The binder covered a surface of helices, strands and loops on a TnsA endonuclease N-terminal domain-containing protein from Bacillaceae. It was a 64-residue minibinder with two helices and a trailing loop. All structures and binding effects described here were computed, and none was measured.

Target sequence: MYQPIKMKRSTKYGNNYWHGYSPKVKRDVHFFSDLEYEHWLLVECDPNIETFCEQPLKVSYLHNDKMKSSIFDMWVQYSNGTEEFREIKYQSHLEPNHKKYLETSKQISVQKNWCSEKNIQYSLQTDDVIRSNMILLDNCRIIVSFVRLYYQMHKQLLQSIISFLSDKKASISSLCEYFTSLPTHSDQDVKIAIFYGLYIGVLKGSLGTQPITNGMEVWI

Starting binder sequence: MSENERRRELHEKFMKILEILEELLKTPLSKEEKKAVSDAIFIVFKIMARFGLHPFGDIRYRRR

Co-folded model of the target and the binder:
Amino acid sequence: MYQPIKMKRSTKYGNNYWHGYSPKVKRDVHFFSDLEYEHWLLVECDPNIETFCEQPLKVSYLHNDKMKSSIFDMWVQYSNGTEEFREIKYQSHLEPNHKKYLETSKQISVQKNWCSEKNIQYSLQTDDVIRSNMILLDNCRIIVSFVRLYYQMHKQLLQSIISFLSDKKASISSLCEYFTSLPTHSDQDVKIAIFYGLYIGVLKGSLGTQPITNGMEVWI
Amino acid sequence: MSENERRRELHEKFMKILEILEELLKTPLSKEEKKAVSDAIFIVFKIMARFGLHPFGDIRYRRR
């Protein structure tokens, strides 16, 4: 298990600093660009990712006869126990005519070789990949908004929703209508339970292809 | 006004709207009134997502 390396303000980070709380890792998390934050939304809302650590590990290498260091942007562990280190880069930095191409290529090569020697997966997460599905990104923003509202009282409601669905599909609106027919639950409580279920993966939905609406169907 | 300034101002305004809507849910409301407020919160979350804004508890800074 890794702990995030404390990061100082530097010229290599983007314009925005992000500070939030992650229920998945049960601690504050810090990101130093919009692209890193967007990648985190995908990690946080991926039920196949068990845990993660931002800025998990530093590696050292020689470049032009000088010692350099590089910190991976992310480490993830999947539910099956597989580990992966990730580097987040703009695609433009990977083009041969970009002024940072040689430095970026060396950094990636070192990181990839280090992971290969340790038999750990490595991936490069570009803006082309992270932003390829804006529907999914927008849906993840909505999901984390509801997950922040989740309390112990919603646990029983989620179990009732799971039992109700059994092997069928239902829209968010129809689940809200059904579970608010009695005064024990509000429409808001039902939505919180549904989106928490999607977040942990006990409920399924077309999150990659359809914007979240009251008409979106969910299932087990 | 810079794009960063605009985003911060929008975020602050939306957070105030969400606070008001959340406070409204705590008042004695009918089922239909609670549903209307819940749908309004849902709409605000969707608008914020379209603007690339993160609701509840995030702190953002732009470097000069």

Each variant was compared with the parent sequence, the best design up to that point. Mutations always refer to the binder.

P55A replaced a loop proline that rested on target S145. The mutation was predicted to improve binding greatly, and the variant became the parent sequence. A55 packed against target S145 and R148 and formed a backbone hydrogen bond to S145. Proline lacks an amide hydrogen and restricts the backbone, so alanine probably freed the loop to bond with this helix while staying small enough to fit.

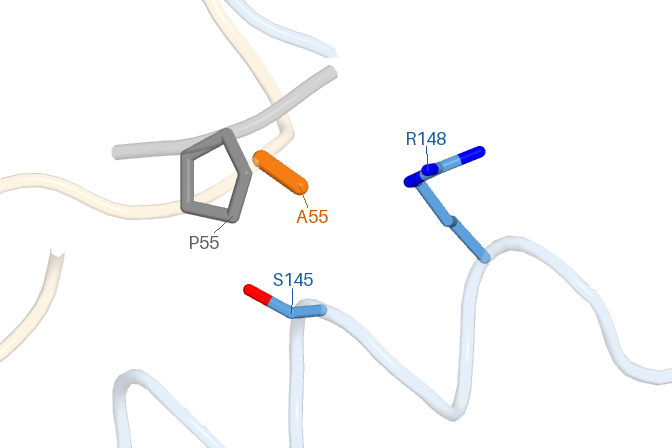
P55A beside target S145 and R148, with the old side chain gray, the new one orange and target residues blue. In every panel, a dashed line is a polar contact in that particular model; the text follows the consensus of the predictions, so the two can differ.

R64H changed the C-terminal residue, which had no lasting contact with the target. Predicted binding was essentially unchanged, and the parent was kept. Histidine found no steady partner either, although binder R60 now lay against target Y17.

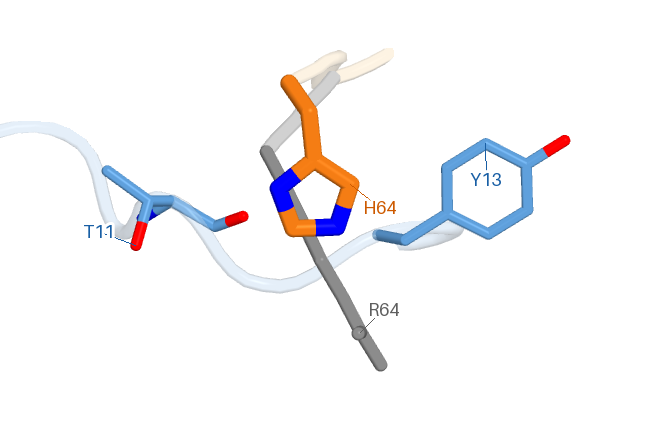
R64H with target T11 and Y13.

In F45L+K46Q+F56Y, the second-helix residues F45 and K46 had touched target S145 and F146, and target I142, respectively; loop residue F56 had touched target Y21 and R148. Predicted binding was reduced. L45 and Q46 kept the same partners, but Y56 lost Y21 and only grazed R148. Looser loop packing may have contributed, though no mutation was tested alone.

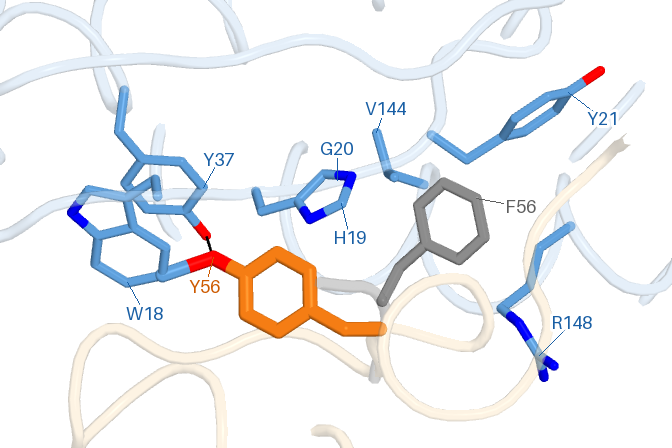
F56Y with nearby target residues, including Y21 and R148.

L18D+E22Y+F42I altered both helices. L18 had brushed target R148, E22 had formed a salt bridge with it, and F42 had lain among target F146, K191, F195, I212, T213 and N214. The variant was far less likely to bind, by the model, and could not be placed reliably. Losing the salt bridge or substituting a β-branched side chain at 42 could each have been costly.

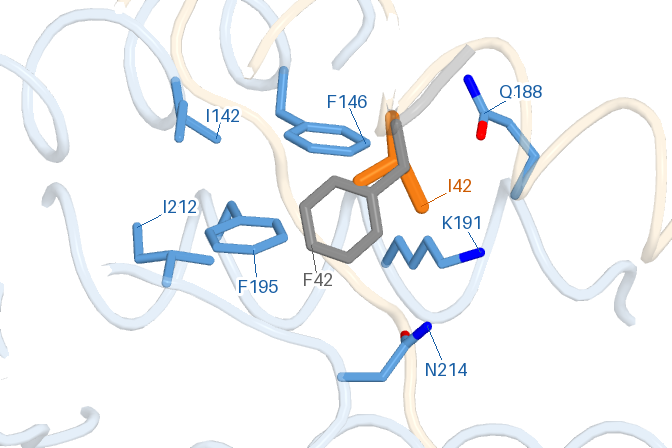
F42I overlaid on the parent pose, near target F146, K191 and F195.

R7A+G52E+R64W replaced a first-helix arginine paired with target D34, a loop glycine lightly touching target W18, Y37 and R141, and the free terminal arginine. It was predicted to impair binding severely. E52 bonded to target Y37 and R141, while A7 and W64 found no steady partners. The binder shifted, losing its links to target R148, T180 and D187 through E22, K31 and S38. A side chain at 52 may have displaced it.

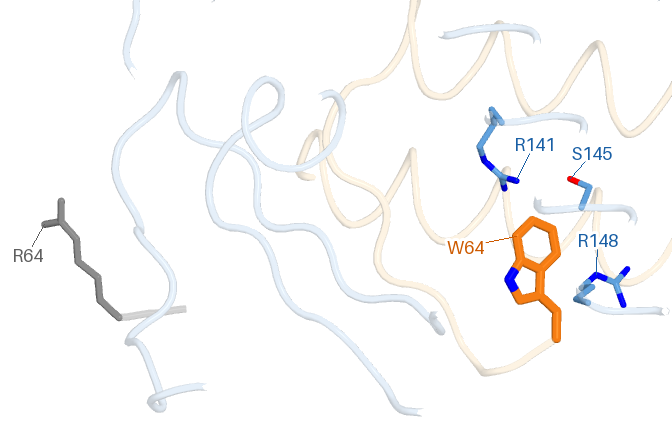
R64W with target R141, S145 and R148, the old binder overlaid on the new pose.

A55L+F56R+I59V changed three loop residues: A55 had lain against target S145 and R148, F56 against Y21 and R148, and I59 against W18. Predicted binding was sharply reduced. In a shifted pose, L55 met target R141 and V144, R56 met W18, and V59 paired with the H19 backbone. The bond from position 55 to S145 disappeared, suggesting that leucine may have been too large there.

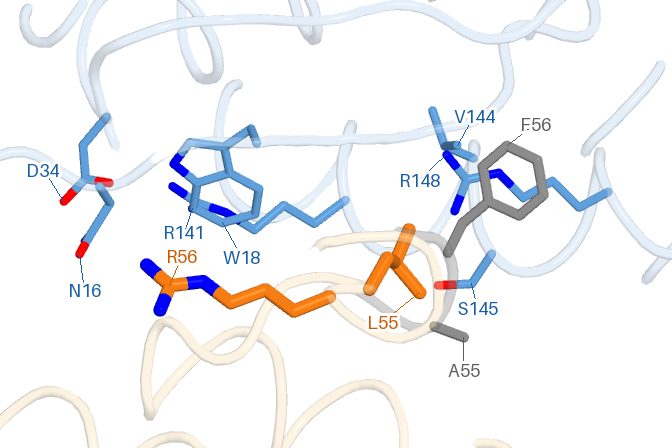
A55L and F56R with target residues including W18, R141, V144 and S145.

R60F replaced a loop arginine that only skimmed target Y17. Predicted binding stayed about level, and the parent was retained. F60 packed against target R9 and Y17 and paired with the Y17 backbone, but binder E22 lost its salt bridge, perhaps offsetting the gain.

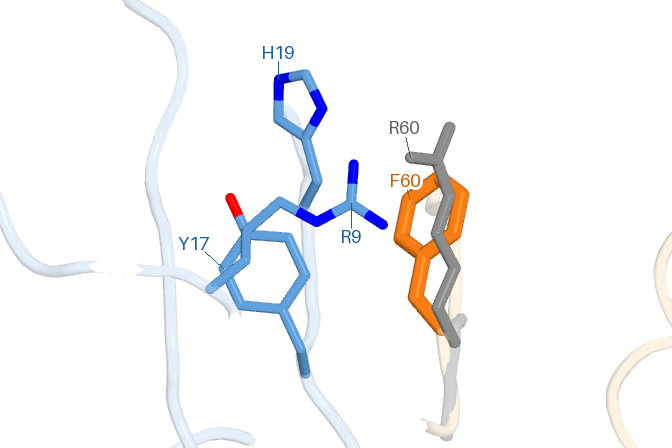
R60F with target R9, Y17 and H19.

In S38V+G52N+R60L, the second-helix serine had hydrogen-bonded to target D187, Q188 and K191, while G52 had lightly touched target W18, Y37 and R141, and R60 had skimmed Y17. The model made this variant much less likely to bind and gave no dependable pose. Valine lacks serine's hydroxyl, a plausible cause, although glycine 52 was also lost.

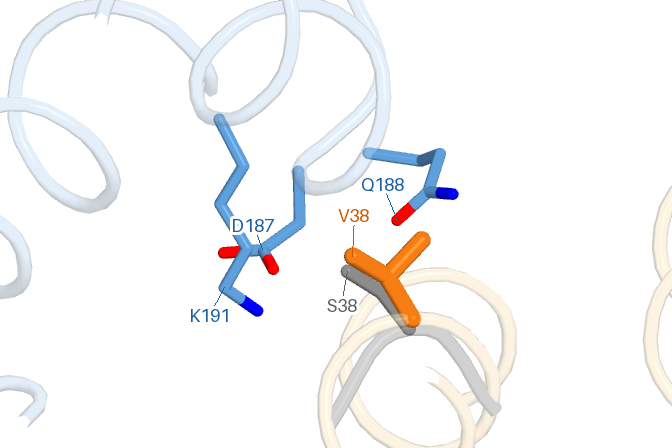
S38V overlaid on the parent pose, beside target D187, Q188 and K191.

F42L+H54D+R60N changed the phenylalanine nestled by target F146 and F195, a loop histidine touching target Y37, W40, R141 and V144, and the arginine near target Y17. Predicted binding was improved, and this variant became the parent sequence. L42 packed only on target F146. D54 kept the hydrogen bond to target Y37 and added a salt bridge to R141, while N60 bonded to target N16 and the Y17 backbone. Binder N4, D39 and K46 also gained hydrogen bonds, although R7 lost its salt bridge. Better polar pairing may have outweighed the lost packing, but no single mutation could be credited.

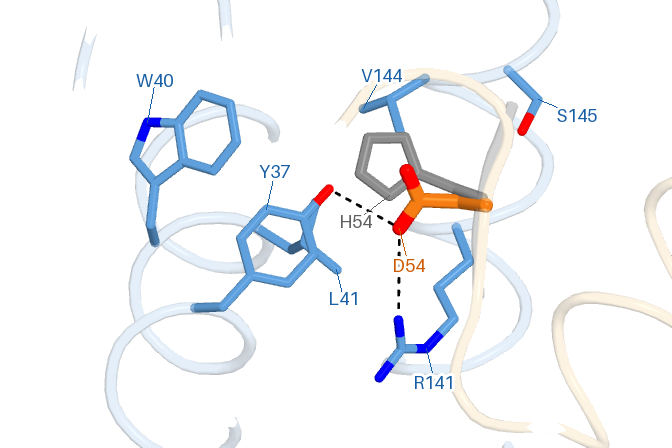
H54D with target residues including Y37, R141 and V144.

L18W+F45M+I59K replaced residues that had grazed target R148, packed on S145 and F146, and packed on N16 and W18, respectively. The combination was predicted to impair binding. W18 of the binder reached target R148 and L149, M45 kept the old partners, and K59 paired with target D34. However, binder E22 lost its salt bridge to R148, and A55 no longer packed there. The bulky tryptophan may have crowded that arginine.

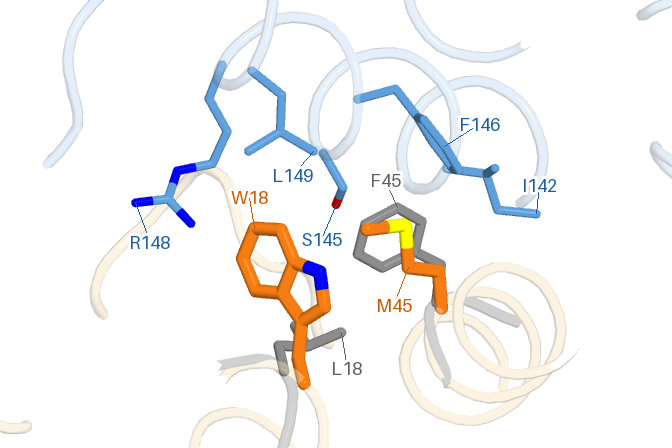
F45M and L18W with target residues including S145, F146, R148 and L149.

F56N+D58E+N60K lay entirely in the loop, where F56 now touched target P23, W40 and V144, D58 paired with the target H19 backbone, and N60 bonded to N16 and Y17. Predicted binding barely moved, so the parent stayed. N56 bonded to the target Y21 backbone, and E58 and K60 preserved the backbone pairing. Such bonds do not involve the side chains, which probably explained the tolerance at 58 and 60.

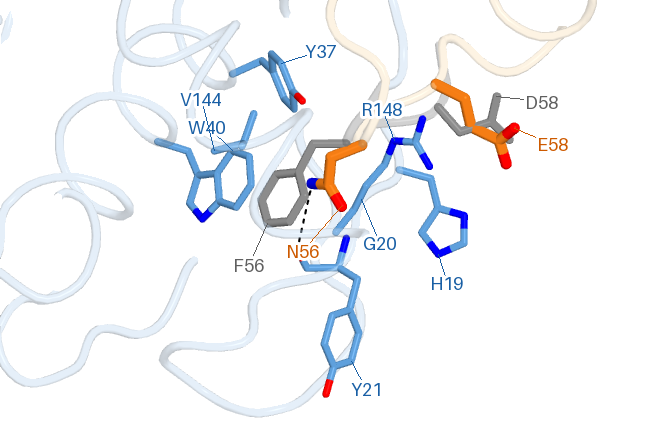
F56N and D58E with target residues including H19, Y21 and V144.

S38N+D54E+I59T altered the serine bonded to target Q188 and K191, the aspartate bonded to target Y37 and R141, and the isoleucine against target N16 and W18. Predicted binding fell steeply, and no reliable complex emerged. Both variants that enlarged S38 had fared badly, hinting at a tight space, though each carried other mutations.

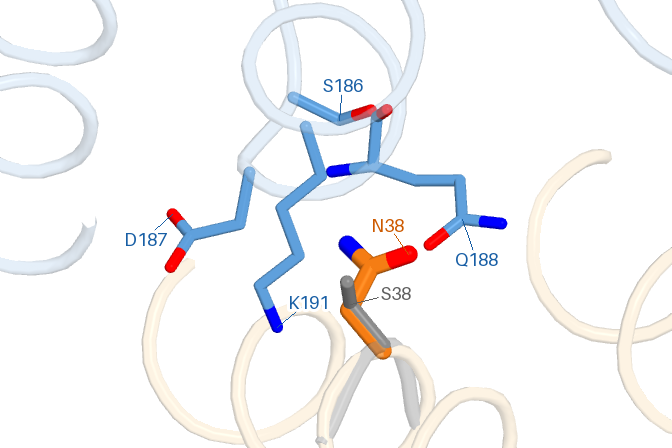
S38N overlaid on the parent pose, near target D187, Q188 and K191.

L42E put a carboxylate where leucine had packed on target F146. This variant was far less likely to bind, by the model, and had no trustworthy pose. Burying a charge in a largely hydrophobic patch was the likely penalty.

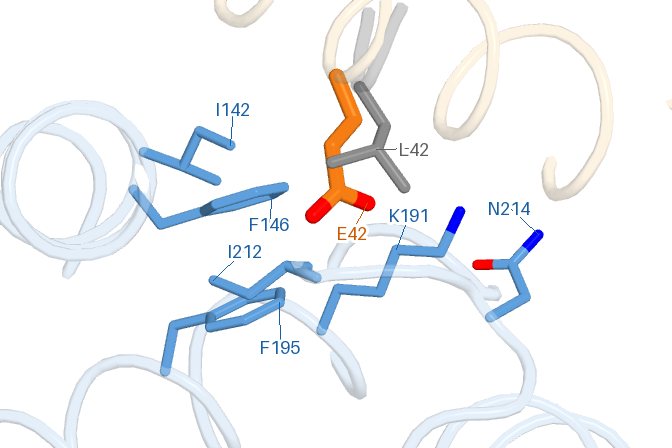
L42E overlaid on the parent pose, near target F146, F195 and I212.

F56N+I59F+N60K changed the loop residues touching target P23, W40 and V144 (F56), N16 and W18 (I59), and N16 and Y17 (N60). Predicted binding was about the same, and the parent again stayed. N56 bonded to the target Y21 backbone, F59 kept isoleucine's partners, and K60 held the Y17 backbone while touching target R9. As in the other N56 and K60 variant, binder D54 lost its salt bridge without a net cost, suggesting that this bond was replaceable.

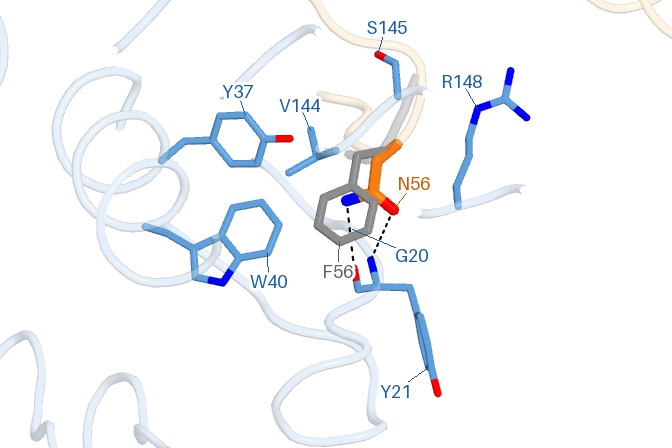
F56N with target residues including Y21, W40 and V144.

D54E lengthened the side chain that contacted target Y37, R141 and V144. It was predicted to impair binding, though less than S38N+D54E+I59T had. E54 kept all those contacts, including the salt bridge, but neighboring L53 and A55 lost their packing on target W18 and R148. The extra methylene probably nudged the loop out of register.

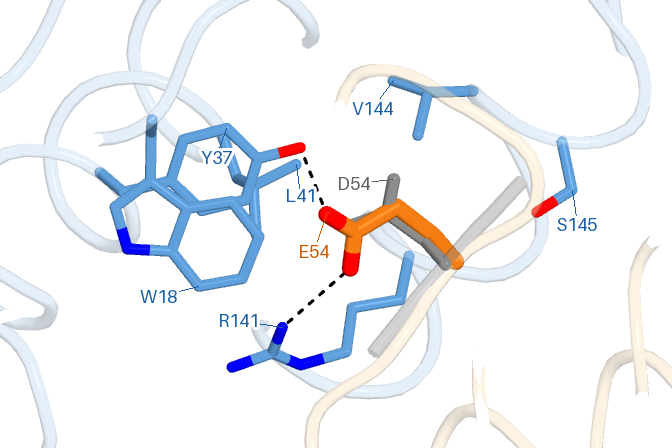
D54E with target residues including W18, Y37 and R141.

D54L exchanged that aspartate, bonded to target Y37 and R141, for a hydrophobic residue of similar shape. Predicted binding was reduced. L54 packed on target W18 and Y37 but made neither polar bond, and binder L53 again left W18. Together with D54E, this suggested that both polarity and length mattered.

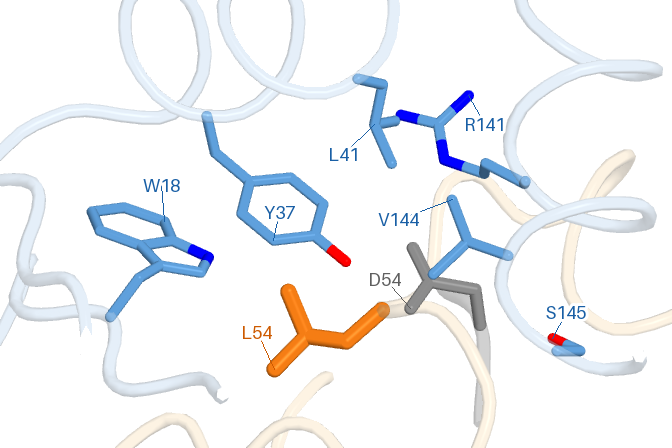
D54L with target residues including W18, Y37 and R141.

K35L replaced a second-helix lysine lying against target D187. The model judged the variant much less likely to bind and could not position it with confidence. Lysine may have complemented the acidic residue, but that modest contact did not explain so large an effect.

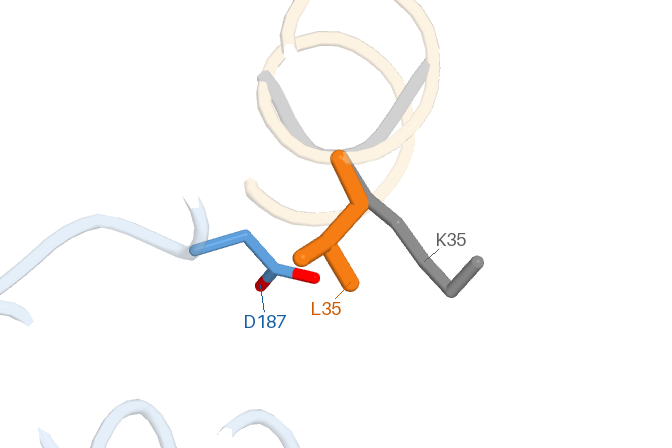
K35L overlaid on the parent pose, beside target D187.

A49Q enlarged a second-helix alanine packed against target D138 and R141. It was predicted to impair binding greatly, leaving no credible pose. The helices probably approached too closely here to admit glutamine.

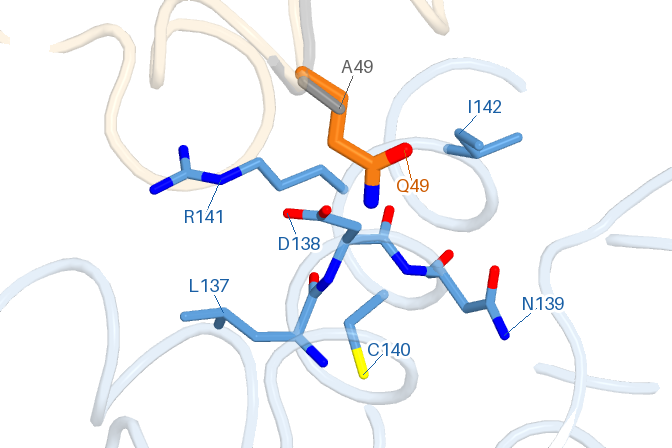
A49Q overlaid on the parent pose, near target D138, R141 and I142.

The best design carried F42L+H54D+P55A+R60N. Its predicted binding was greatly improved over the start, and its interface was modelled with confidence.

Final binder sequence: MSENERRRELHEKFMKILEILEELLKTPLSKEEKKAVSDAILIVFKIMARFGLDAFGDINYRRR

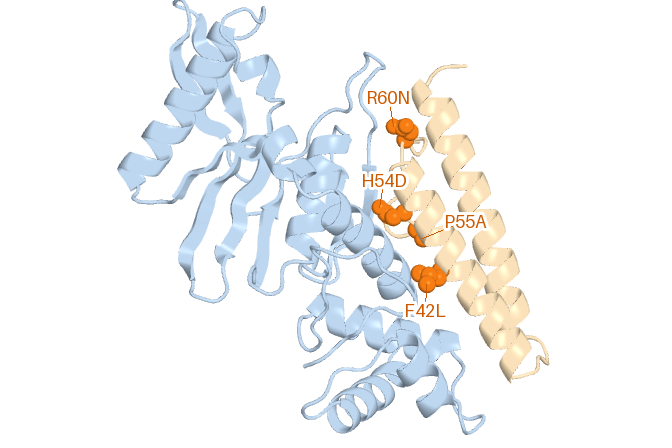
The final complex, with the target pale blue, the binder pale orange and the mutated side chains as orange spheres.

The predictions favored a binder that fitted closely against the target helix running through R141, S145 and R148. This meant alanine at binder positions 49 and 55, a short polar residue such as aspartate at 54, a hydrophobic leucine or phenylalanine at 42, and lysine at 35 near target D187. Combined mutations gave weaker support for keeping S38 and G52. Positions 58 to 60 tolerated several side chains while the loop's backbone paired with target Y17 and H19, and position 64 accepted histidine as readily as arginine. The changes to avoid were a negative charge at 42, leucine at 35, a longer acid or leucine at 54, added bulk at 49 and, less certainly, added bulk at 38, 52 and 55.